Reshaping a nanobody against a LuxR-type helix-turn-helix protein

The target was an HTH luxR-type domain-containing protein from Alcaligenaceae, possibly just one domain of it: MPEQTSLELIRKTSNSPLTSRQTQCLYWASIGKTSREMGQILTISESTANYHVREACTKLGVHSRQAGIVKAMSAGYLPHYNSKITD

The starting binder was a 117-residue nanobody: QVQLQESGGGLVQAGGSLRLSCKASGIILSRYLTTWYRQAPGKERELVALINRKGLAYTVDSVKGRFTISRDNVQNTVYLEMNNLKPEDTAVYYCNADSDKLGVEYWGQGTQVTVSS

The two are predicted to dock like this:
């Protein structure tokens, strides 16, 4: 319980409900990457990238990738510094 | 026992440079996706840069051209070179090692970076 508890306490300082992988998948999707491209960036399969996006959307209470991206951006869960439309 | 140890933070004036290190023990970093995140007071943790298992590096647009992530497989260490630092870069910087294949994730304790104007 000691080390895992300490790491979980560090994570608890974040208001985001998303895991690190869910955050990364939505971030890359927000700048136009496909699930295949996300897989290449993250060294995971396309289907795993899709899974992370779906799980993130469930946590955010939405039912589409685009809605998940918009909700995560507006809540400040993604690096919103890259909000340029042409990214 | 797996441990990620960040170091290299500190106080620096705007325009300055720092090099952060994330040294791992108990795992081999080249088998993991290694990511630098940062969290400023009162803000959500955000992605900064990552280096994947193939050694390819990616950075977010806000730090592109200023920050460079790299990995030294002999030292089992990932670095974040931060140049032309700005006050908005002030945050605690965290190292994360993540393996979807193994279903595990590890975090370091964080290192404070403070950029004064």
């Amino acid at each position: 319980m000691p080390e895992q508890t300490s790491l979980e306490l560090i994570r608890k300082t974040s208001n985001s409900p998303l895991t690190s992988r869910q955050t990364q998948c939505l971030y890359w999707a927000s700048i136009g990457k496909t699930s295949r491209e996300m897989g290449q960036i993250l060294t995971i399969s396309e289907s795993t990238a899709n899974y992370h996006v779906r799980e993130a959307c469930t946590k955010l209470g939405v039912h589409s990738r685009q809605a998940g991206i918009v909700k995560a951006m507006s809540a400040g869960y993604l690096p919103h510094y890259n909000s340029k439309i042409t990214d | 026992q797996v441990q990620l140890q960040e170091s290299g933070g500190g106080l620096v004036q705007a325009g300055g440079s720092l090099r952060l290190s994330c040294k791992a023990s108990g795992i081999i970093l080249s088998r993991y996706l290694t990511t630098w995140y940062r969290q400023a007071p009162g803000k959500e943790r955000e992605l900064v840069a990552l280096i994947n298992r193939k050694g390819l590096a990616y950075t977010v647009d806000s730090v592109k051209g200023r920050f460079t992530i790299s990995r030294d497989n002999v030292q089992n260490t990932v670095y974040l070179e931060m140049n032309n630092l700005k006050p908005e870069d002030t945050a605690v910087y965290y190292c994360n090692a993540d393996s979807d294949k193994l279903g595990v994730e590890y975090w370091g304790q964080g290192t404070q970076v403070t950029v004064s104007s």

The site was a largely helical surface. The nanobody's CDR3 faced target Arg21, Ile44 and His52, while CDR1 and CDR2 met target Trp28 and the stretch from Gln40 to Thr43. Framework residues reached target Gln24, Tyr27 and nearby loops. Numbering runs sequentially along each chain, without an antibody scheme.

Every structure here, and every gain, loss or draw, came from computation and not from measurement. Each variant was built on and compared with the template, the best design up to that point.

The first variant, with glutamate in place of Asp100, had higher predicted affinity than the starting design. This CDR3 aspartate had formed a salt bridge with target Arg21, hydrogen-bonded to His52 and rested against Ile44. Glutamate kept those contacts and also reached Thr48, suggesting that its extra methylene let the same charge fit the site more fully. This variant became the template.

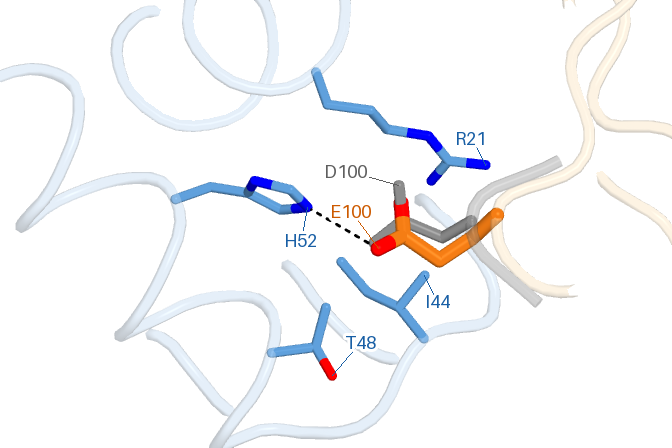
Glutamate (orange) in place of the binder's Asp100 (gray), with target Arg21, Ile44, Thr48 and His52 in blue. Throughout, dashed lines are the polar contacts of just the one model drawn; the discussion ignores those that don't recur across predictions.

When serine went in place of Glu100, predicted affinity fell sharply. Serine could still hydrogen-bond to target Arg21, but the salt bridge was gone, along with the contacts to Ile44, Thr48 and His52. It was probably too short, as well as lacking the charge. Glu100 stayed.

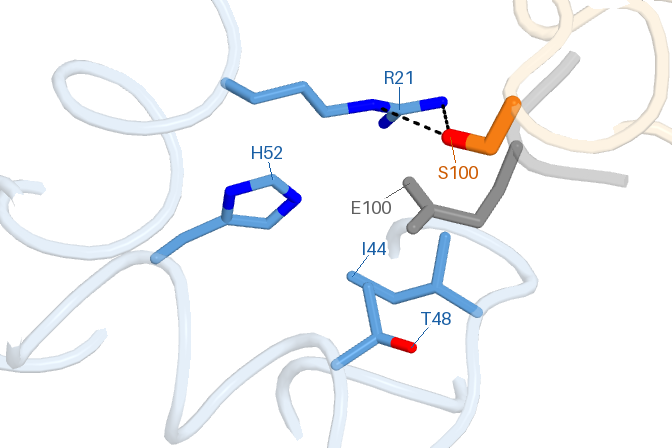
Serine in place of Glu100, with target Arg21, Ile44, Thr48 and His52.

According to the model, methionine in place of Leu50 together with tryptophan in place of Ser99 greatly impaired recognition. Leu50, in CDR2, had nestled against target Trp28 and Ile41, whereas Ser99, in CDR3, only grazed Arg21. The variant had no reliable docked position, so either the more flexible methionine or the bulky tryptophan could have been responsible. Neither was kept.

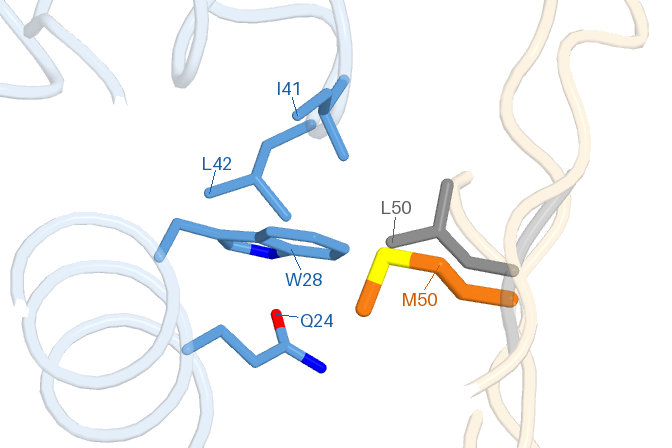
Methionine in place of Leu50, with target Gln24, Trp28, Ile41 and Leu42.

Next came asparagine in place of Ser99 alone, and predicted affinity was maintained. Both small polar side chains merely brushed target Arg21, so little changed at the interface. The template kept its serine.

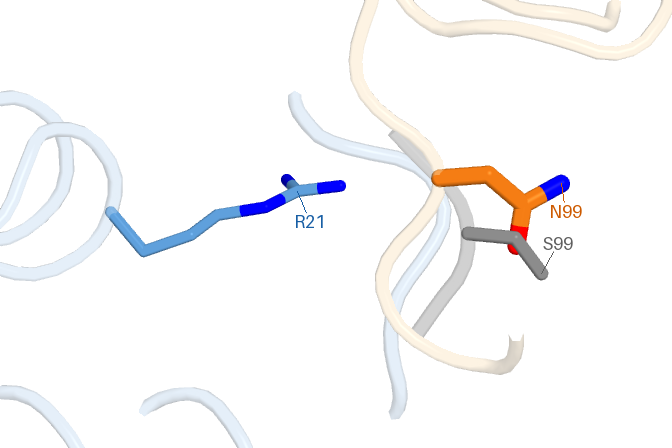
Asparagine in place of Ser99, with target Arg21.

With glutamate in place of Leu50, binding was expected to be much poorer. No convincing complex emerged. Target Trp28 and Ile41 offer a greasy surface, and a carboxylate pressed against it would probably give up water without finding a charged partner. Leucine remained.

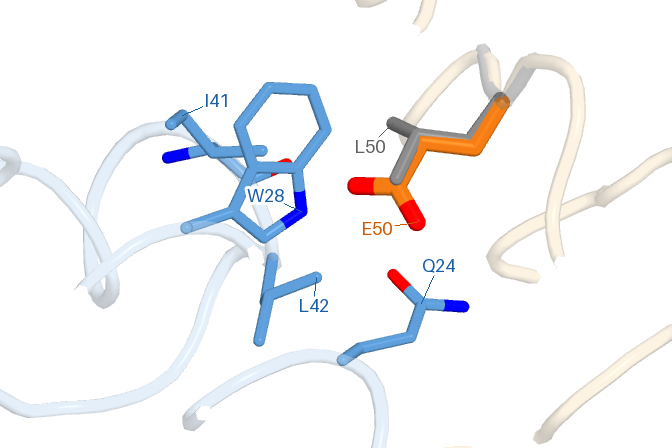
Glutamate in place of Leu50, overlaid on the template's pose, with target Gln24, Trp28, Ile41 and Leu42.

The variant with phenylalanine in place of Leu33 had far lower predicted affinity. This CDR1 leucine had lain against target Leu42, and without it the model could not place the binder with confidence. Since both residues are hydrophobic, the likelier problem was fitting a broad, rigid ring into the space. The substitution was dropped.

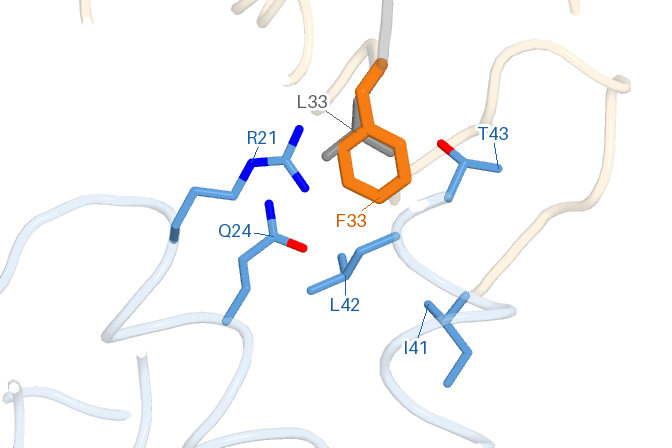
Phenylalanine in place of Leu33, overlaid on the template's pose, with target Arg21, Gln24, Ile41, Leu42 and Thr43.

When valine went in place of Arg53, predicted affinity held. The CDR2 arginine had touched target Thr43 and hydrogen-bonded to both its side chain and its backbone. Valine kept only the packing, and the binder's neighbouring Asn52 lost its own touch on Thr43. Those hydrogen bonds apparently added little, perhaps because water could serve as well. With nothing gained, Arg53 stayed.

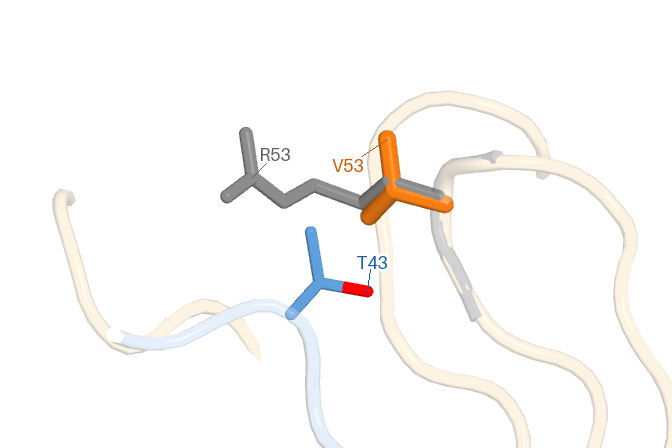
Valine in place of Arg53, with target Thr43.

In the model, threonine in place of Asp98 severely weakened recognition. Like Glu100, this CDR3 aspartate had formed a salt bridge with target Arg21. The neutral, branched threonine could not supply one, and the variant found no dependable binding position. The charge pairing seemed important, and Asp98 was retained.

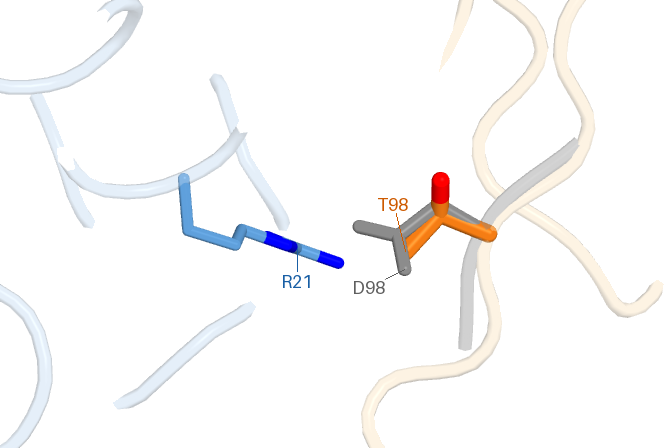
Threonine in place of Asp98, overlaid on the template's pose, with target Arg21.

Threonine in place of Asn52 followed, and predicted affinity worsened greatly. The CDR2 asparagine had hydrogen-bonded to the target backbone at Gln40 and Ile41 while leaning on Thr43. The model gave no trustworthy complex for threonine, whose shorter reach and single hydroxyl probably could not reproduce the amide's bonds. Asn52 was kept.

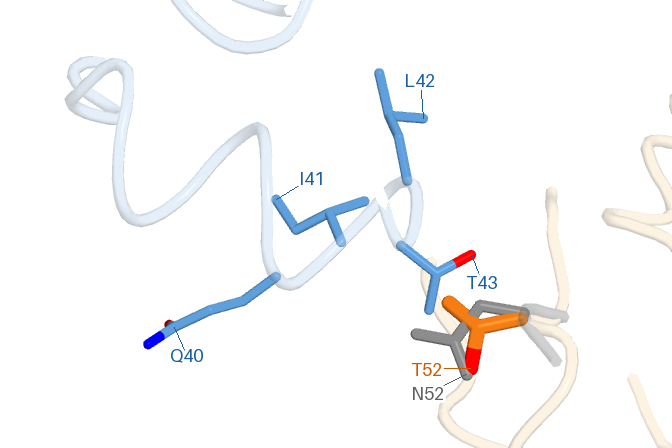
Threonine in place of Asn52, overlaid on the template's pose, with target Gln40, Ile41, Leu42 and Thr43.

With asparagine in place of Thr59 and aspartate in place of Glu100, binding was expected to be poorer. Position 59, in CDR2, only skimmed target Trp28 before and after. Aspartate kept the links to target Arg21, Ile44 and His52 but no longer reached Thr48, and the binder shifted. That agreed with the earlier preference for glutamate, although a contribution from Asn59 could not be excluded. The template was unchanged.

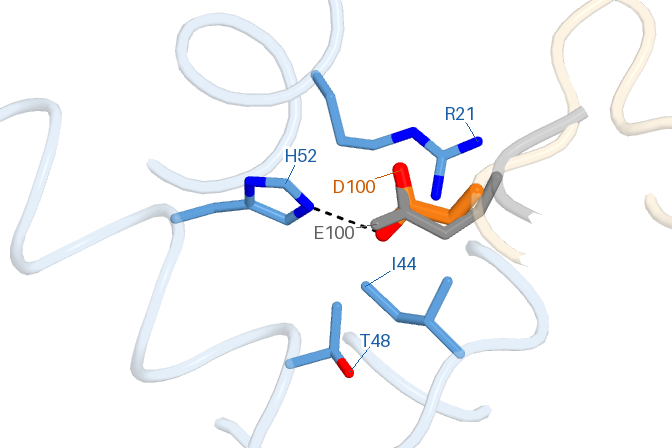
Aspartate in place of Glu100, with target Arg21, Ile44, Thr48 and His52.

The variant with phenylalanine in place of Leu50 had much lower predicted affinity. It did not dock convincingly, even though an aromatic ring might seem a natural partner for target Trp28. The spot beside Trp28 and Ile41 appeared to need leucine's size and shape as well as its hydrophobicity, and leucine stayed.

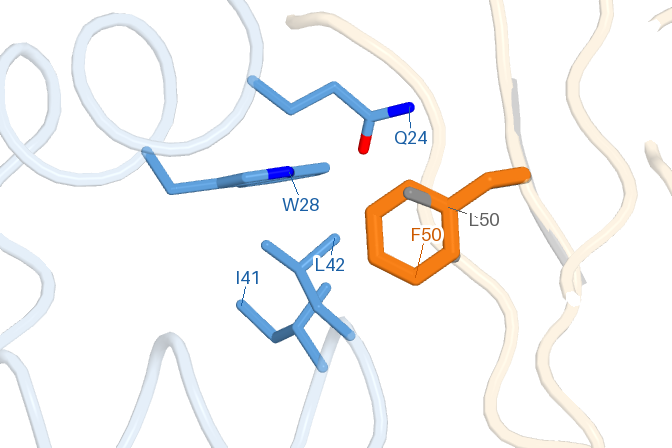
Phenylalanine in place of Leu50, overlaid on the template's pose, with target Gln24, Trp28, Ile41 and Leu42.

When aspartate went in place of Leu56 and asparagine in place of Ser99, predicted affinity rose. Neither residue at position 56, in CDR2, made lasting contact with the target. Asn99 now hydrogen-bonded through its backbone to target Arg21, and framework Val60 gained a contact with target Pro79. Asn99 alone had made no real difference, which pointed to Asp56 or to the combination, but the contacts did not explain how. Both substitutions entered the template.

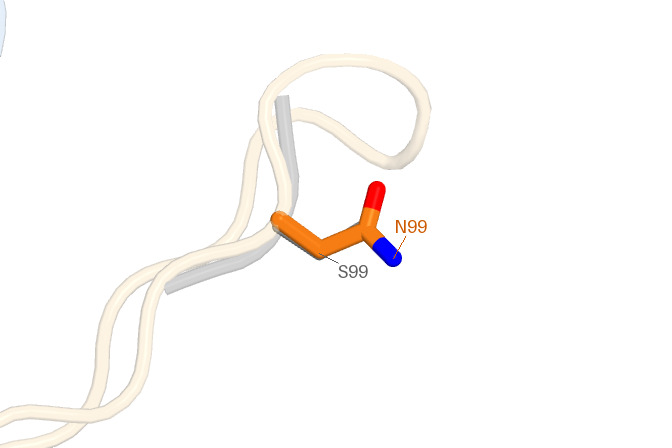
Asparagine in place of Ser99, with no target residue near enough to be drawn.

By the model's estimate, asparagine in place of Gly103 enhanced recognition. This CDR3 glycine had scarcely touched target Arg21, whereas asparagine hydrogen-bonded to it. An arginine can donate hydrogen bonds in several directions, so it plausibly had room for another partner alongside the binder's acidic residues. Asn103 was carried forward.

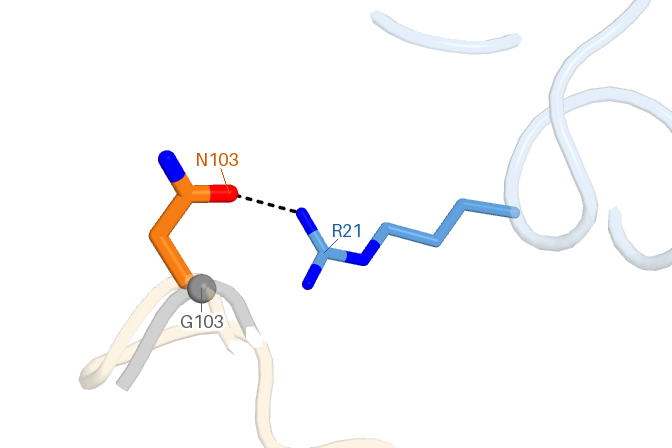
Asparagine in place of Gly103, with target Arg21.

Then came aspartate in place of Asn52, and predicted affinity dropped steeply. The bonds to the target backbone at Gln40 and Ile41 disappeared, and the binder adopted a different pose, with Asp52 hydrogen-bonding to target Tyr51 and lying near the like-charged Glu55. Aspartate has almost the shape of asparagine but lacks its hydrogen-bond-donating amide. Taken with the threonine result, this suggested that the target backbone needed a precisely placed donor. Asn52 stayed.

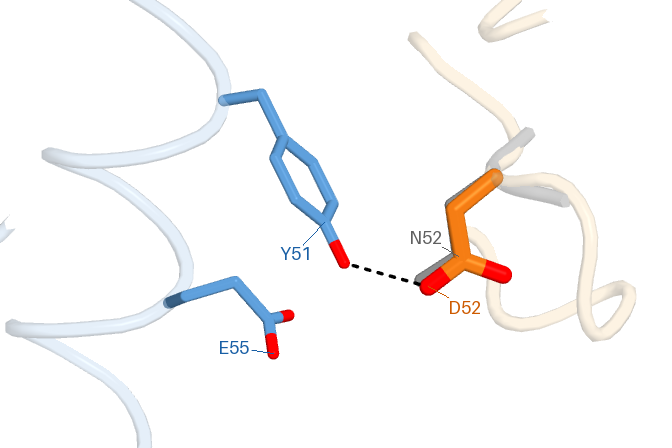
Aspartate in place of Asn52, with the earlier binder overlaid on the new pose and target Tyr51 and Glu55 shown.

With proline in place of Leu33 and phenylalanine in place of Leu50, binding was expected to be far poorer. Pro33 made no stable target contact, giving up the packing against Leu42. Phe50 touched target Gln24, Ile41 and Leu42 but not Trp28. The framework contacts also rearranged: Leu47 moved from target Trp28 to Gln24, Tyr37 switched its hydrogen bond from target Gln24 to Ser20, and Glu46 left target Pro79. Phe50 had already fared badly alone, so proline's share was unclear. Both leucines were retained.

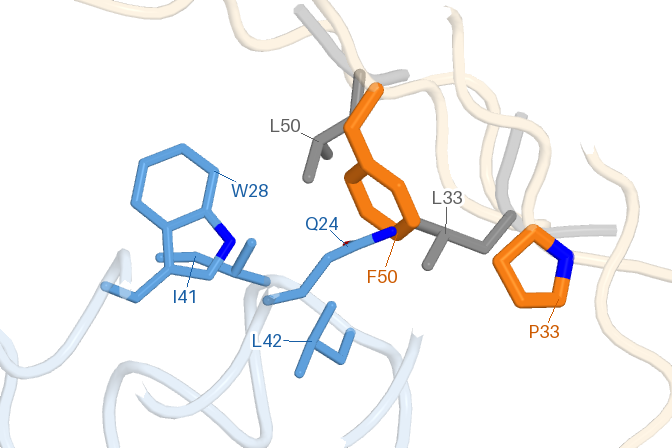
Phenylalanine in place of Leu50 and proline in place of Leu33, with target Gln24, Trp28, Ile41 and Leu42.

The variant with phenylalanine in place of Tyr58 had predicted affinity similar to the template's. Either ring at this CDR2 position lay against target Trp28 and Ile41, suggesting that the hydroxyl contributed little. The template kept tyrosine.

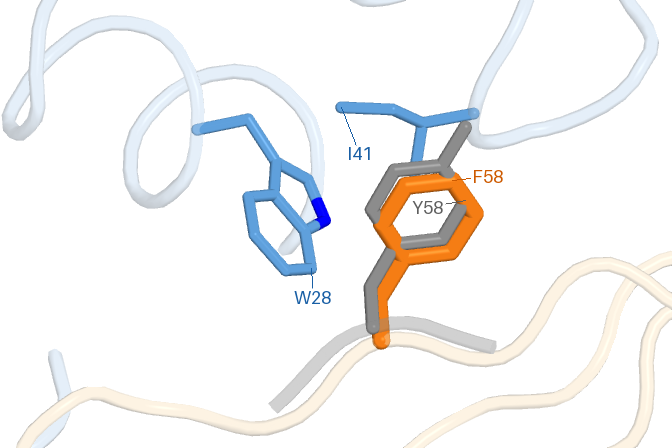
Phenylalanine in place of Tyr58, with target Trp28 and Ile41.

The best design overall carried aspartate in place of Leu56, asparagine in place of Ser99, glutamate in place of Asp100 and asparagine in place of Gly103. Its interface was modelled with confidence, and its predicted binding was far better than that of the starting nanobody.

Its sequence was: QVQLQESGGGLVQAGGSLRLSCKASGIILSRYLTTWYRQAPGKERELVALINRKGDAYTVDSVKGRFTISRDNVQNTVYLEMNNLKPEDTAVYYCNADNEKLNVEYWGQGTQVTVSS

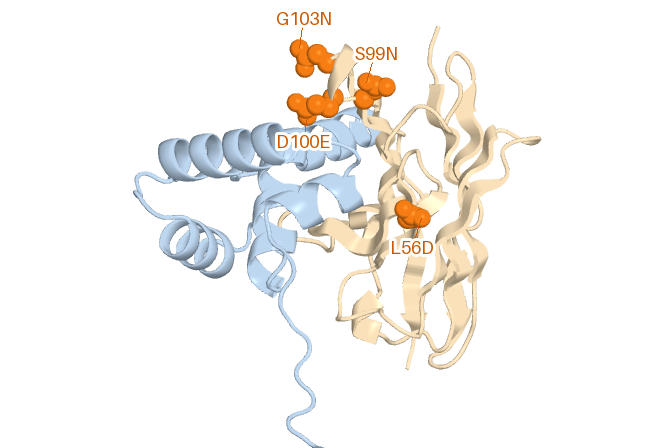
The final complex, with the target in pale blue, the binder in pale orange and the side chains that differ from the start as orange spheres.

For this target, the predictions favored surrounding Arg21 with acidic and polar CDR3 residues: aspartate at binder position 98, asparagine at 103, and at 100 a glutamate long enough to reach target Thr48 as well as Ile44 and His52. Asn99 helped only in the company of Asp56. Against the hydrophobic patch of target Trp28, Ile41 and Leu42, they favored leucines at binder positions 33 and 50, with either tyrosine or phenylalanine at 58. Beside the target backbone at Gln40 and Ile41, they favored asparagine at 52, while neighbouring position 53 tolerated valine. The changes to avoid, by these predictions, were removing the charge at 98 or 100, putting phenylalanine at 33 or 50, placing an acid at 50, and giving up the amide at 52.